# Recognizing a SUKH-3 immunity protein

A surface that mixes aromatic rings, charged side chains and polar backbone poses an awkward chemical problem. A partner must cover the nonpolar patches while compensating every polar group it takes away from water. Here the surface belongs to a SUKH-3 immunity protein from a toxin-antitoxin system of an unclassified Streptomyces, and the partner is a 79-residue minibinder.

Target, possibly a single domain of the protein: MNLAEQCATIDQLWASPFPDDHGRSAAGWGGPGYAVAELTRRHGPREEAEDRAEADRAALSALLTQGWGPPYRFSLWSVHTRALEQGAVVPEPWGWLSACAQELHSWCVGERWVALAVAHQGDDQPYQLLAVVTDVAPP

Starting binder: MKLIVTFEGEDEDGDEEYESFIIDEDDFTIDPDEEFTLDDLDEDSPFYKRLLREVQHLKGIEDEEEAEGLIKRLSYKEI

All structures and effects on binding described here are computed by modelling the interface, and none is measured. Each mutant is built from the running best and compared with it. The first running best is the starting binder, which has no reliably predicted placement on the target.

## H57->M

For the H57->M mutant, we'd expect binding on par with the running best's. A flexible, nonpolar side chain replaces an imidazole in the binder's first helix. Neither version docks convincingly, so there are no contacts to compare, and H57 stays.

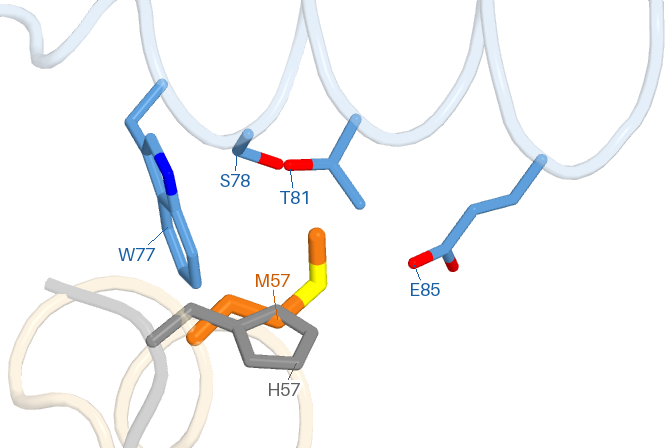
H57->M with target W77, S78, T81 and E85, showing the old side chain in gray, the new one in orange and the target's residues in blue. In every panel, a dashed line is a polar contact in that particular model; a bond that most other predictions lack is treated as absent in the text.

## K2->W + S20->E + K77->D

The K2->W + S20->E + K77->D mutant is predicted to bind more loosely than the running best. These substitutions, one in each of the binder's three strands, make an acidic protein more acidic and add a large ring. The placement remains uncertain and no single substitution can be blamed. All three are dropped.

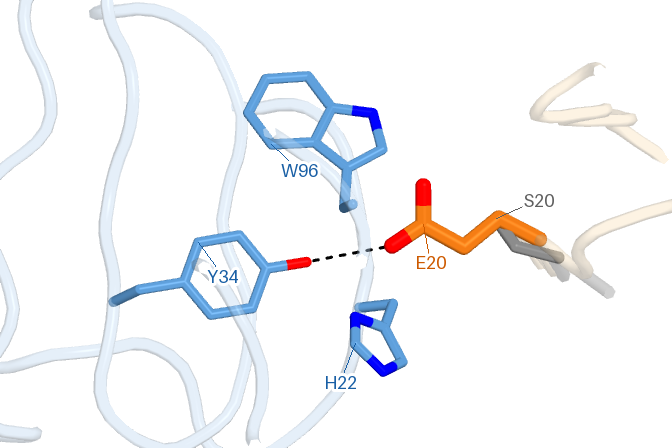
S20->E with target H22, Y34 and W96, the old binder overlaid on the new pose.

## S20->K

With S20->K, the binder's predicted hold on the target loosens. A long, positive side chain replaces a small hydroxyl in the second strand. No dependable pose emerges to explain the decline, and serine remains.

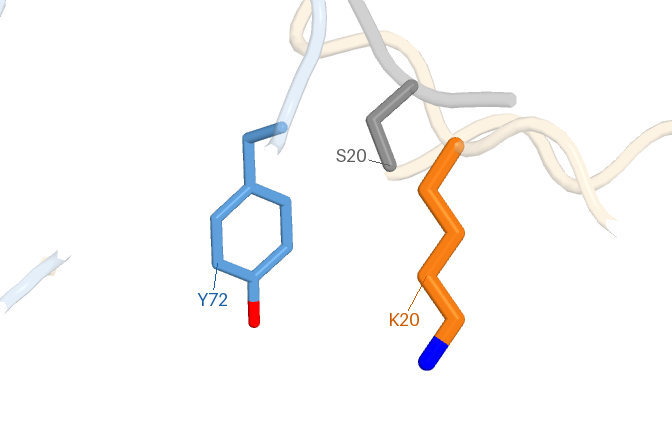
S20->K with target Y72, the old binder overlaid on the new pose.

## E54->K

In the prediction, E54->K is a setback. It reverses a charge on the binder's first helix, but with both versions lacking a settled pose, the loss cannot be traced to any target residue. Glutamate is retained.

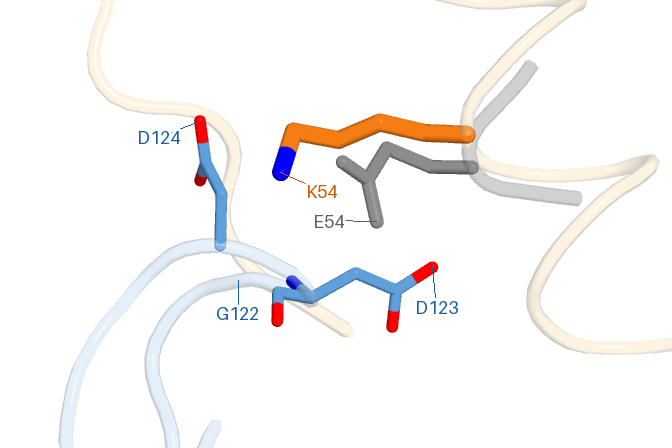
E54->K with target G122, D123 and D124, the old binder overlaid on the new pose.

## I22->Q

The predicted effect of I22->Q is weaker binding. An amide replaces a branched hydrocarbon of the kind that suits β-strands and nonpolar packing. Either property could matter, though the uncertain docking offers no evidence. I22 stays.

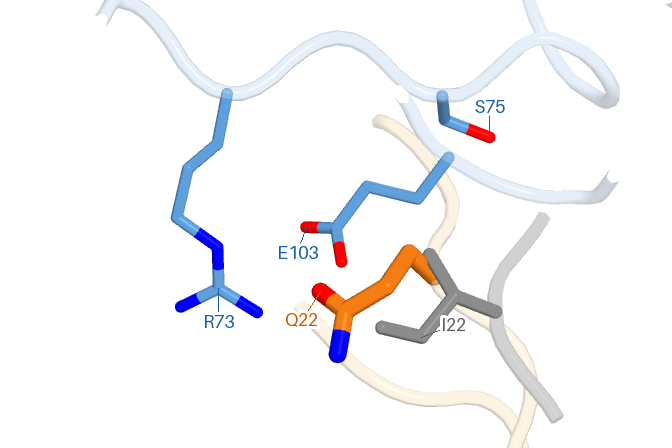
I22->Q with target R73, S75 and E103, the old binder overlaid on the new pose.

## E19->W

In the presence of E19->W, modelled binding appears enhanced. The binder now takes up a defined position, with W19 of its second strand lying against target R73, F74, S75 and E103.

An indole offers a broad face to the aromatic and aliphatic parts of such residues, whereas glutamate is costly to strip of water and could be repelled by E103. Tryptophan therefore plausibly supplies an anchor. This mutant becomes the running best.

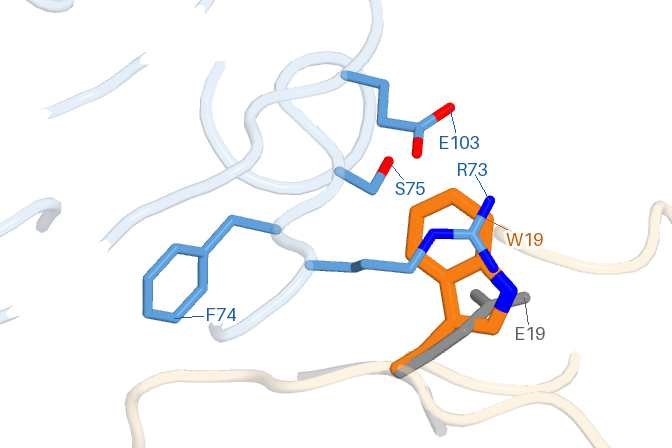
E19->W with target R73, F74, S75 and E103.

## T6->F + F21->Q + E54->H

For T6->F + F21->Q + E54->H, binding is expected to be much weaker than the running best's. Beforehand, binder T6 and F21 only graze target Y72 and F74, respectively, while E54 hydrogen-bonds to target S78 and both rests against R82 and forms a salt bridge with it.

Afterwards the binder has no reliable placement. E54 has the most contacts to lose, but this mutant cannot separate the three effects. None is kept.

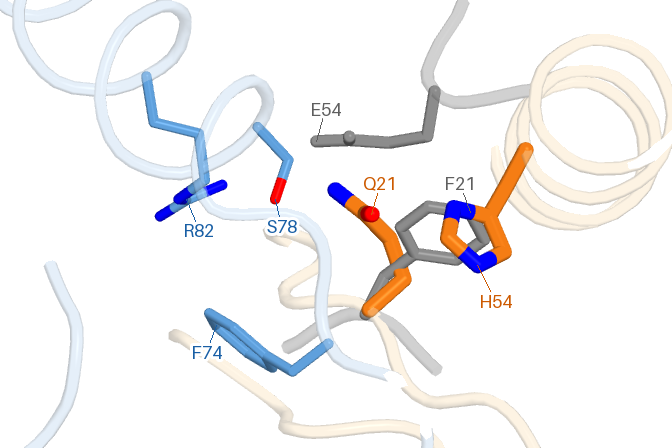
E54->H and F21->Q with target F74, S78 and R82.

## S20->N

The S20->N mutant is predicted to bind far more tightly than the running best. Binder S20 already sits against target Y72 and F74 and makes a backbone-to-backbone hydrogen bond with R73. Asparagine preserves all this and adds a side-chain hydrogen bond to the R73 backbone. Nearby, binder Y18 gains a hydrogen bond to the backbone of target P71, along with a backbone hydrogen bond to R73 and packing against it.

The short, neutral amide seems to have the right reach to fasten one strand to the other. Lysine and glutamate are longer and charged, although both were tried before W19 was present, and glutamate only in combination. N20 joins the running best.

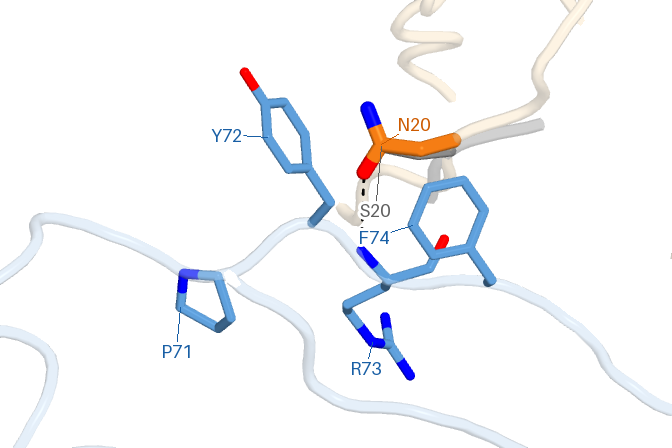
S20->N with target P71, Y72, R73 and F74.

## I79->Q

With I79->Q, the predicted hold on the target becomes far looser. The binder's C-terminal isoleucine only brushes target W113, yet with glutamine the complex loses its defined pose. So light a contact does not explain so large an effect. Isoleucine stays.

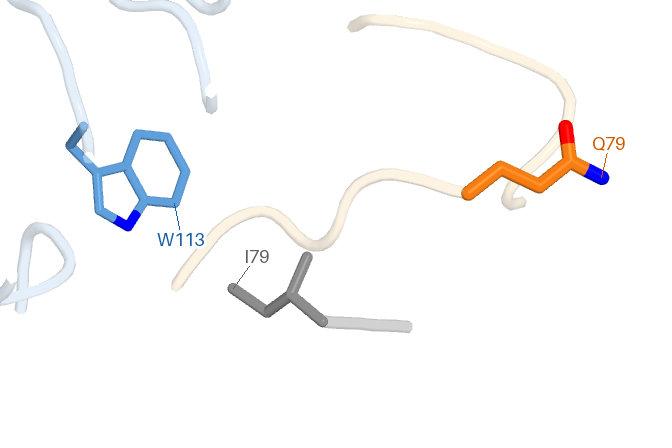
I79->Q with target W113, the mutant overlaid on the earlier design's pose.

## D15->N

D15->N amounts to a large predicted setback. Neither residue makes a lasting contact with the target from this position in the second strand, but the binder shifts. Its I22 gains packing against target P139, while Y18 loses its backbone hydrogen bond to R73 and W19 leaves F74 and S75.

The aspartate may help position the strand indirectly, through its charge or its effect on local shape. D15 is retained.

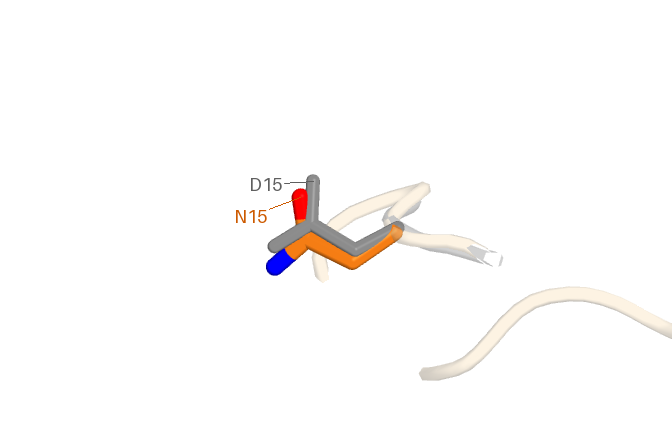
D15->N, with the old binder overlaid on the new pose and no target residue close enough to draw.

## E54->H

The computed effect of E54->H alone is much weaker binding. Glutamate hydrogen-bonds to target S78 and forms a salt bridge with R82, whereas with histidine no dependable pose remains.

A shorter, mostly neutral imidazole cannot offer arginine a complementary charge, which suggests that this ion pair helps to seat the binder's helix. The substitution could account for the earlier triple mutant's decline, without clearing its two companions. Lysine also fared worse here, though before any pose was established. E54 stays.

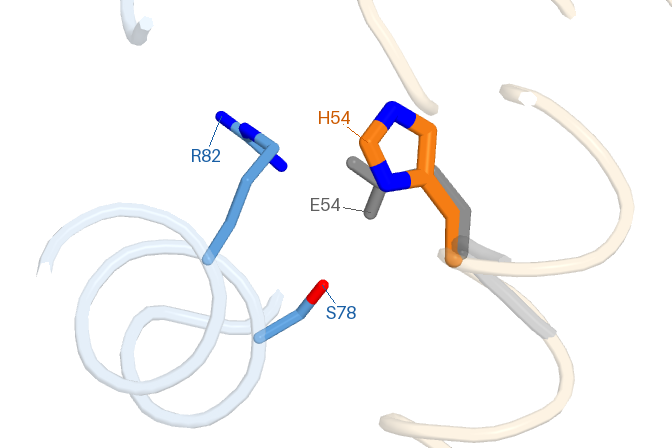
E54->H with target S78 and R82, the mutant overlaid on the earlier design's pose.

## D24->P + R53->F + Q56->K

In the presence of D24->P + R53->F + Q56->K, modelled binding appears enhanced. Binder position 53 gives up a salt bridge with target E85, and its new ring lies against S78, T81 and R82. One helical turn along, binder H57 gains a hydrogen bond to T81. Positions 24 and 56 make no persistent target contact before or after.

An exposed salt bridge may be worth less than a ring covering the target's helix, particularly if the exchange also removes a positive charge near R82. That remains an inference, since no mutant isolates F53. All three substitutions enter the running best.

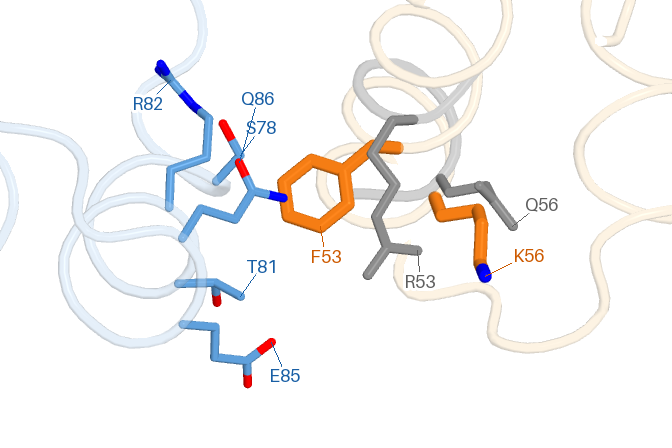
R53->F and Q56->K with target S78, T81, R82, E85 and Q86.

## P32->L

For P32->L, binding is expected to be weaker than the running best's. Neither side chain in this binder loop holds a contact with the target, yet the salt bridge from binder E17 to target R73 disappears, as does the hydrogen bond from H57 to T81.

Proline restricts the backbone, so leucine may loosen the scaffold that presents these groups. P32 is kept.

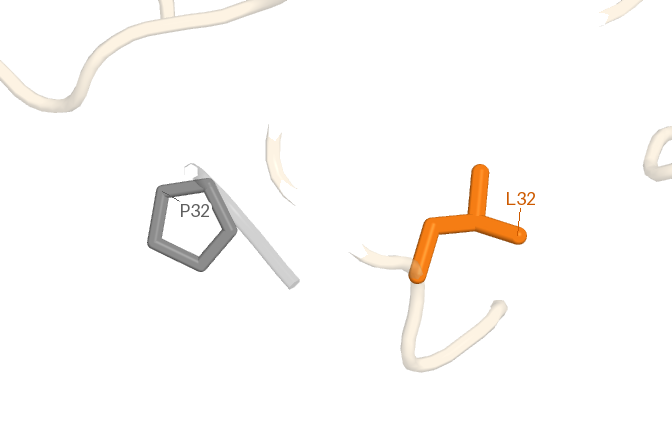
P32->L, with the old binder overlaid on the new pose and no target residue close enough to draw.

## I79->Q

On the present running best, I79->Q is predicted to give looser binding. Isoleucine here skims target A137, while glutamine settles against W113. The pose survives this time, but binder E17 loses its salt bridge to R73 and H57 its hydrogen bond to T81.

Glutamine is thus disfavored in both backgrounds, even where it finds a contact, for reasons its immediate surroundings leave unclear. I79 remains.

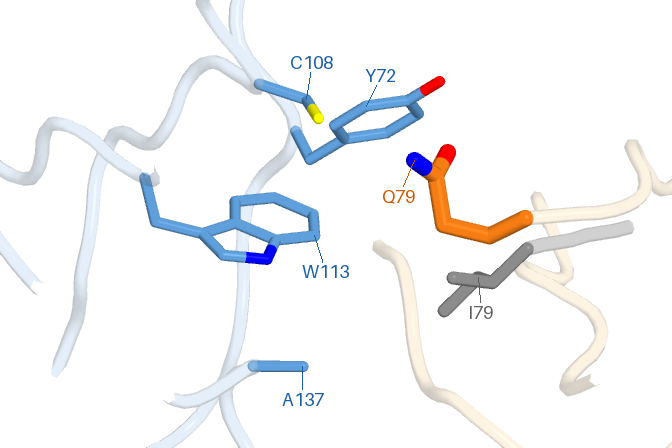
I79->Q with target Y72, C108, W113 and A137.

## D31->S + E62->S + Y76->W

With D31->S + E62->S + Y76->W, the predicted hold is neither tighter nor looser. Two acidic loop residues become serines, and a ring in the third strand grows. None of these binder positions steadily touches the target in either form, which fits the neutral result. The running best is unchanged.

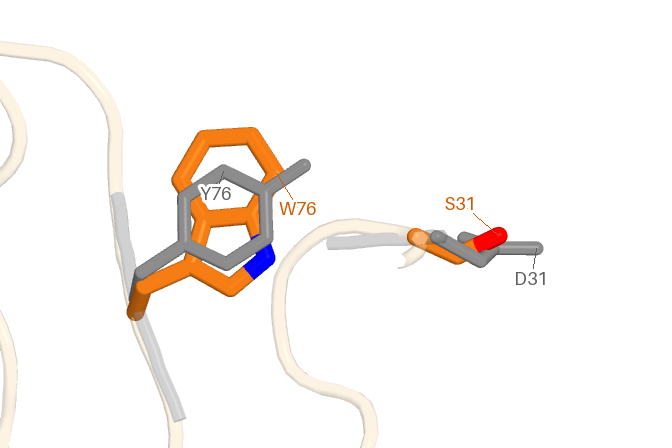
D31->S and Y76->W, with no target residue close enough to draw.

## E16->I

By the prediction, E16->I is a large setback. Neither residue engages the target consistently, but nearby binder Y18 loses its hydrogen bond to the P71 backbone, its backbone hydrogen bond to R73 and its packing against R73.

These are the contacts that arrived with N20. As with D15, replacing an acidic residue just before the contacting stretch seems to disturb how the strand is presented. E16 stays.

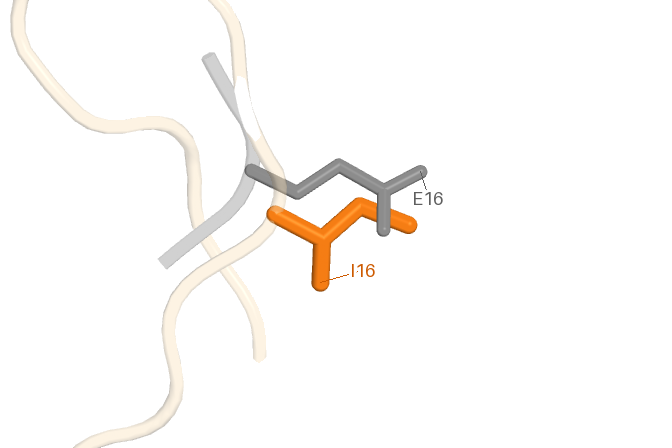
E16->I, with no target residue close enough to draw.

## L58->F

In the presence of L58->F, modelled binding appears diminished. Leucine, in the binder's first helix, lightly touches target S75 and W77. Phenylalanine presses against F74 and S75, while binder W19 loses its packing with R73, F74 and S75.

The two rings apparently compete for one patch, so the added bulk displaces a more useful contact. L58 is retained.

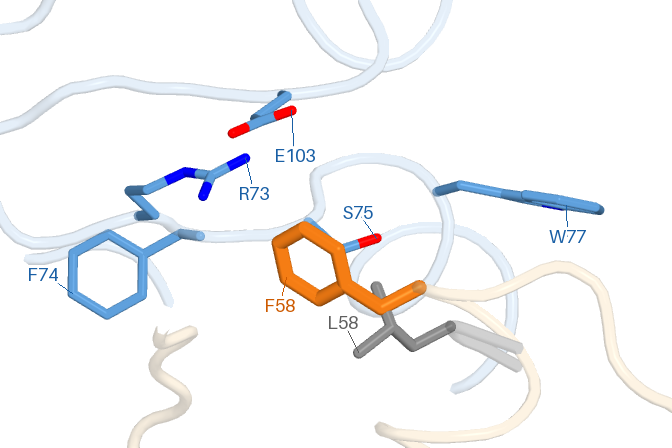
L58->F with target R73, F74, S75, W77 and E103.

## The resulting binder

The best design overall carries E19->W + S20->N + D24->P + R53->F + Q56->K. It has a confidently modelled interface and is predicted to bind far better than the starting binder.

Final binder: MKLIVTFEGEDEDGDEEYWNFIIPEDDFTIDPDEEFTLDDLDEDSPFYKRLLFEVKHLKGIEDEEEAEGLIKRLSYKEI

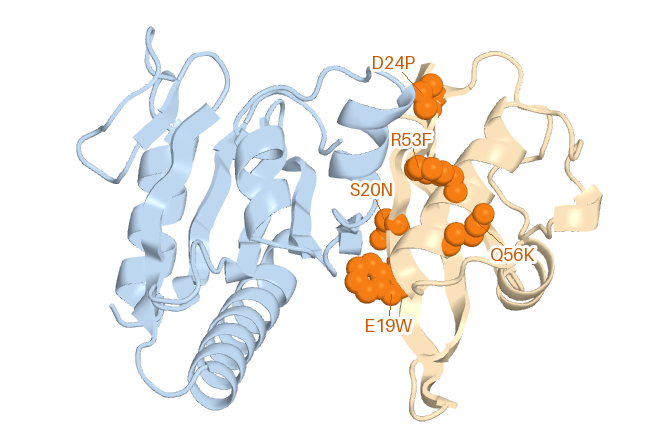
The final complex, with the target in pale blue, the binder in pale orange and the side chains that differ from the start as orange spheres.

## What this target wants

Along the target's strand from Y72 to S75, the predictions favor a binder strand that combines hydrogen bonds with close packing. This means a broad aromatic at binder position 19 and a short, neutral amide at 20 that reaches the R73 backbone. Binder Y18 bonds to P71 and R73, and E17 supplies a counter-charge to R73. Aliphatic side chains complete the patch, with I4 against target Y72, F74 and W113, and I22 against F74, A137 and P138.

Against the target's helix, the predictions favor a carboxylate at binder position 54 for S78 and R82. The preferred design also lays F53 across S78, T81 and R82, though its separate contribution is untested. H57 rests on W77, S78 and T81 and hydrogen-bonds to T81. Binder R50 touches R82 despite their like charges, a pairing no mutant examines.

The predictions argue against removing the charge at 54, crowding W19 with a ring at 58, and placing glutamine at 79. They also favor leaving D15, E16 and P32 alone: these binder residues make no lasting contact with the target, yet substituting each one costs contacts elsewhere.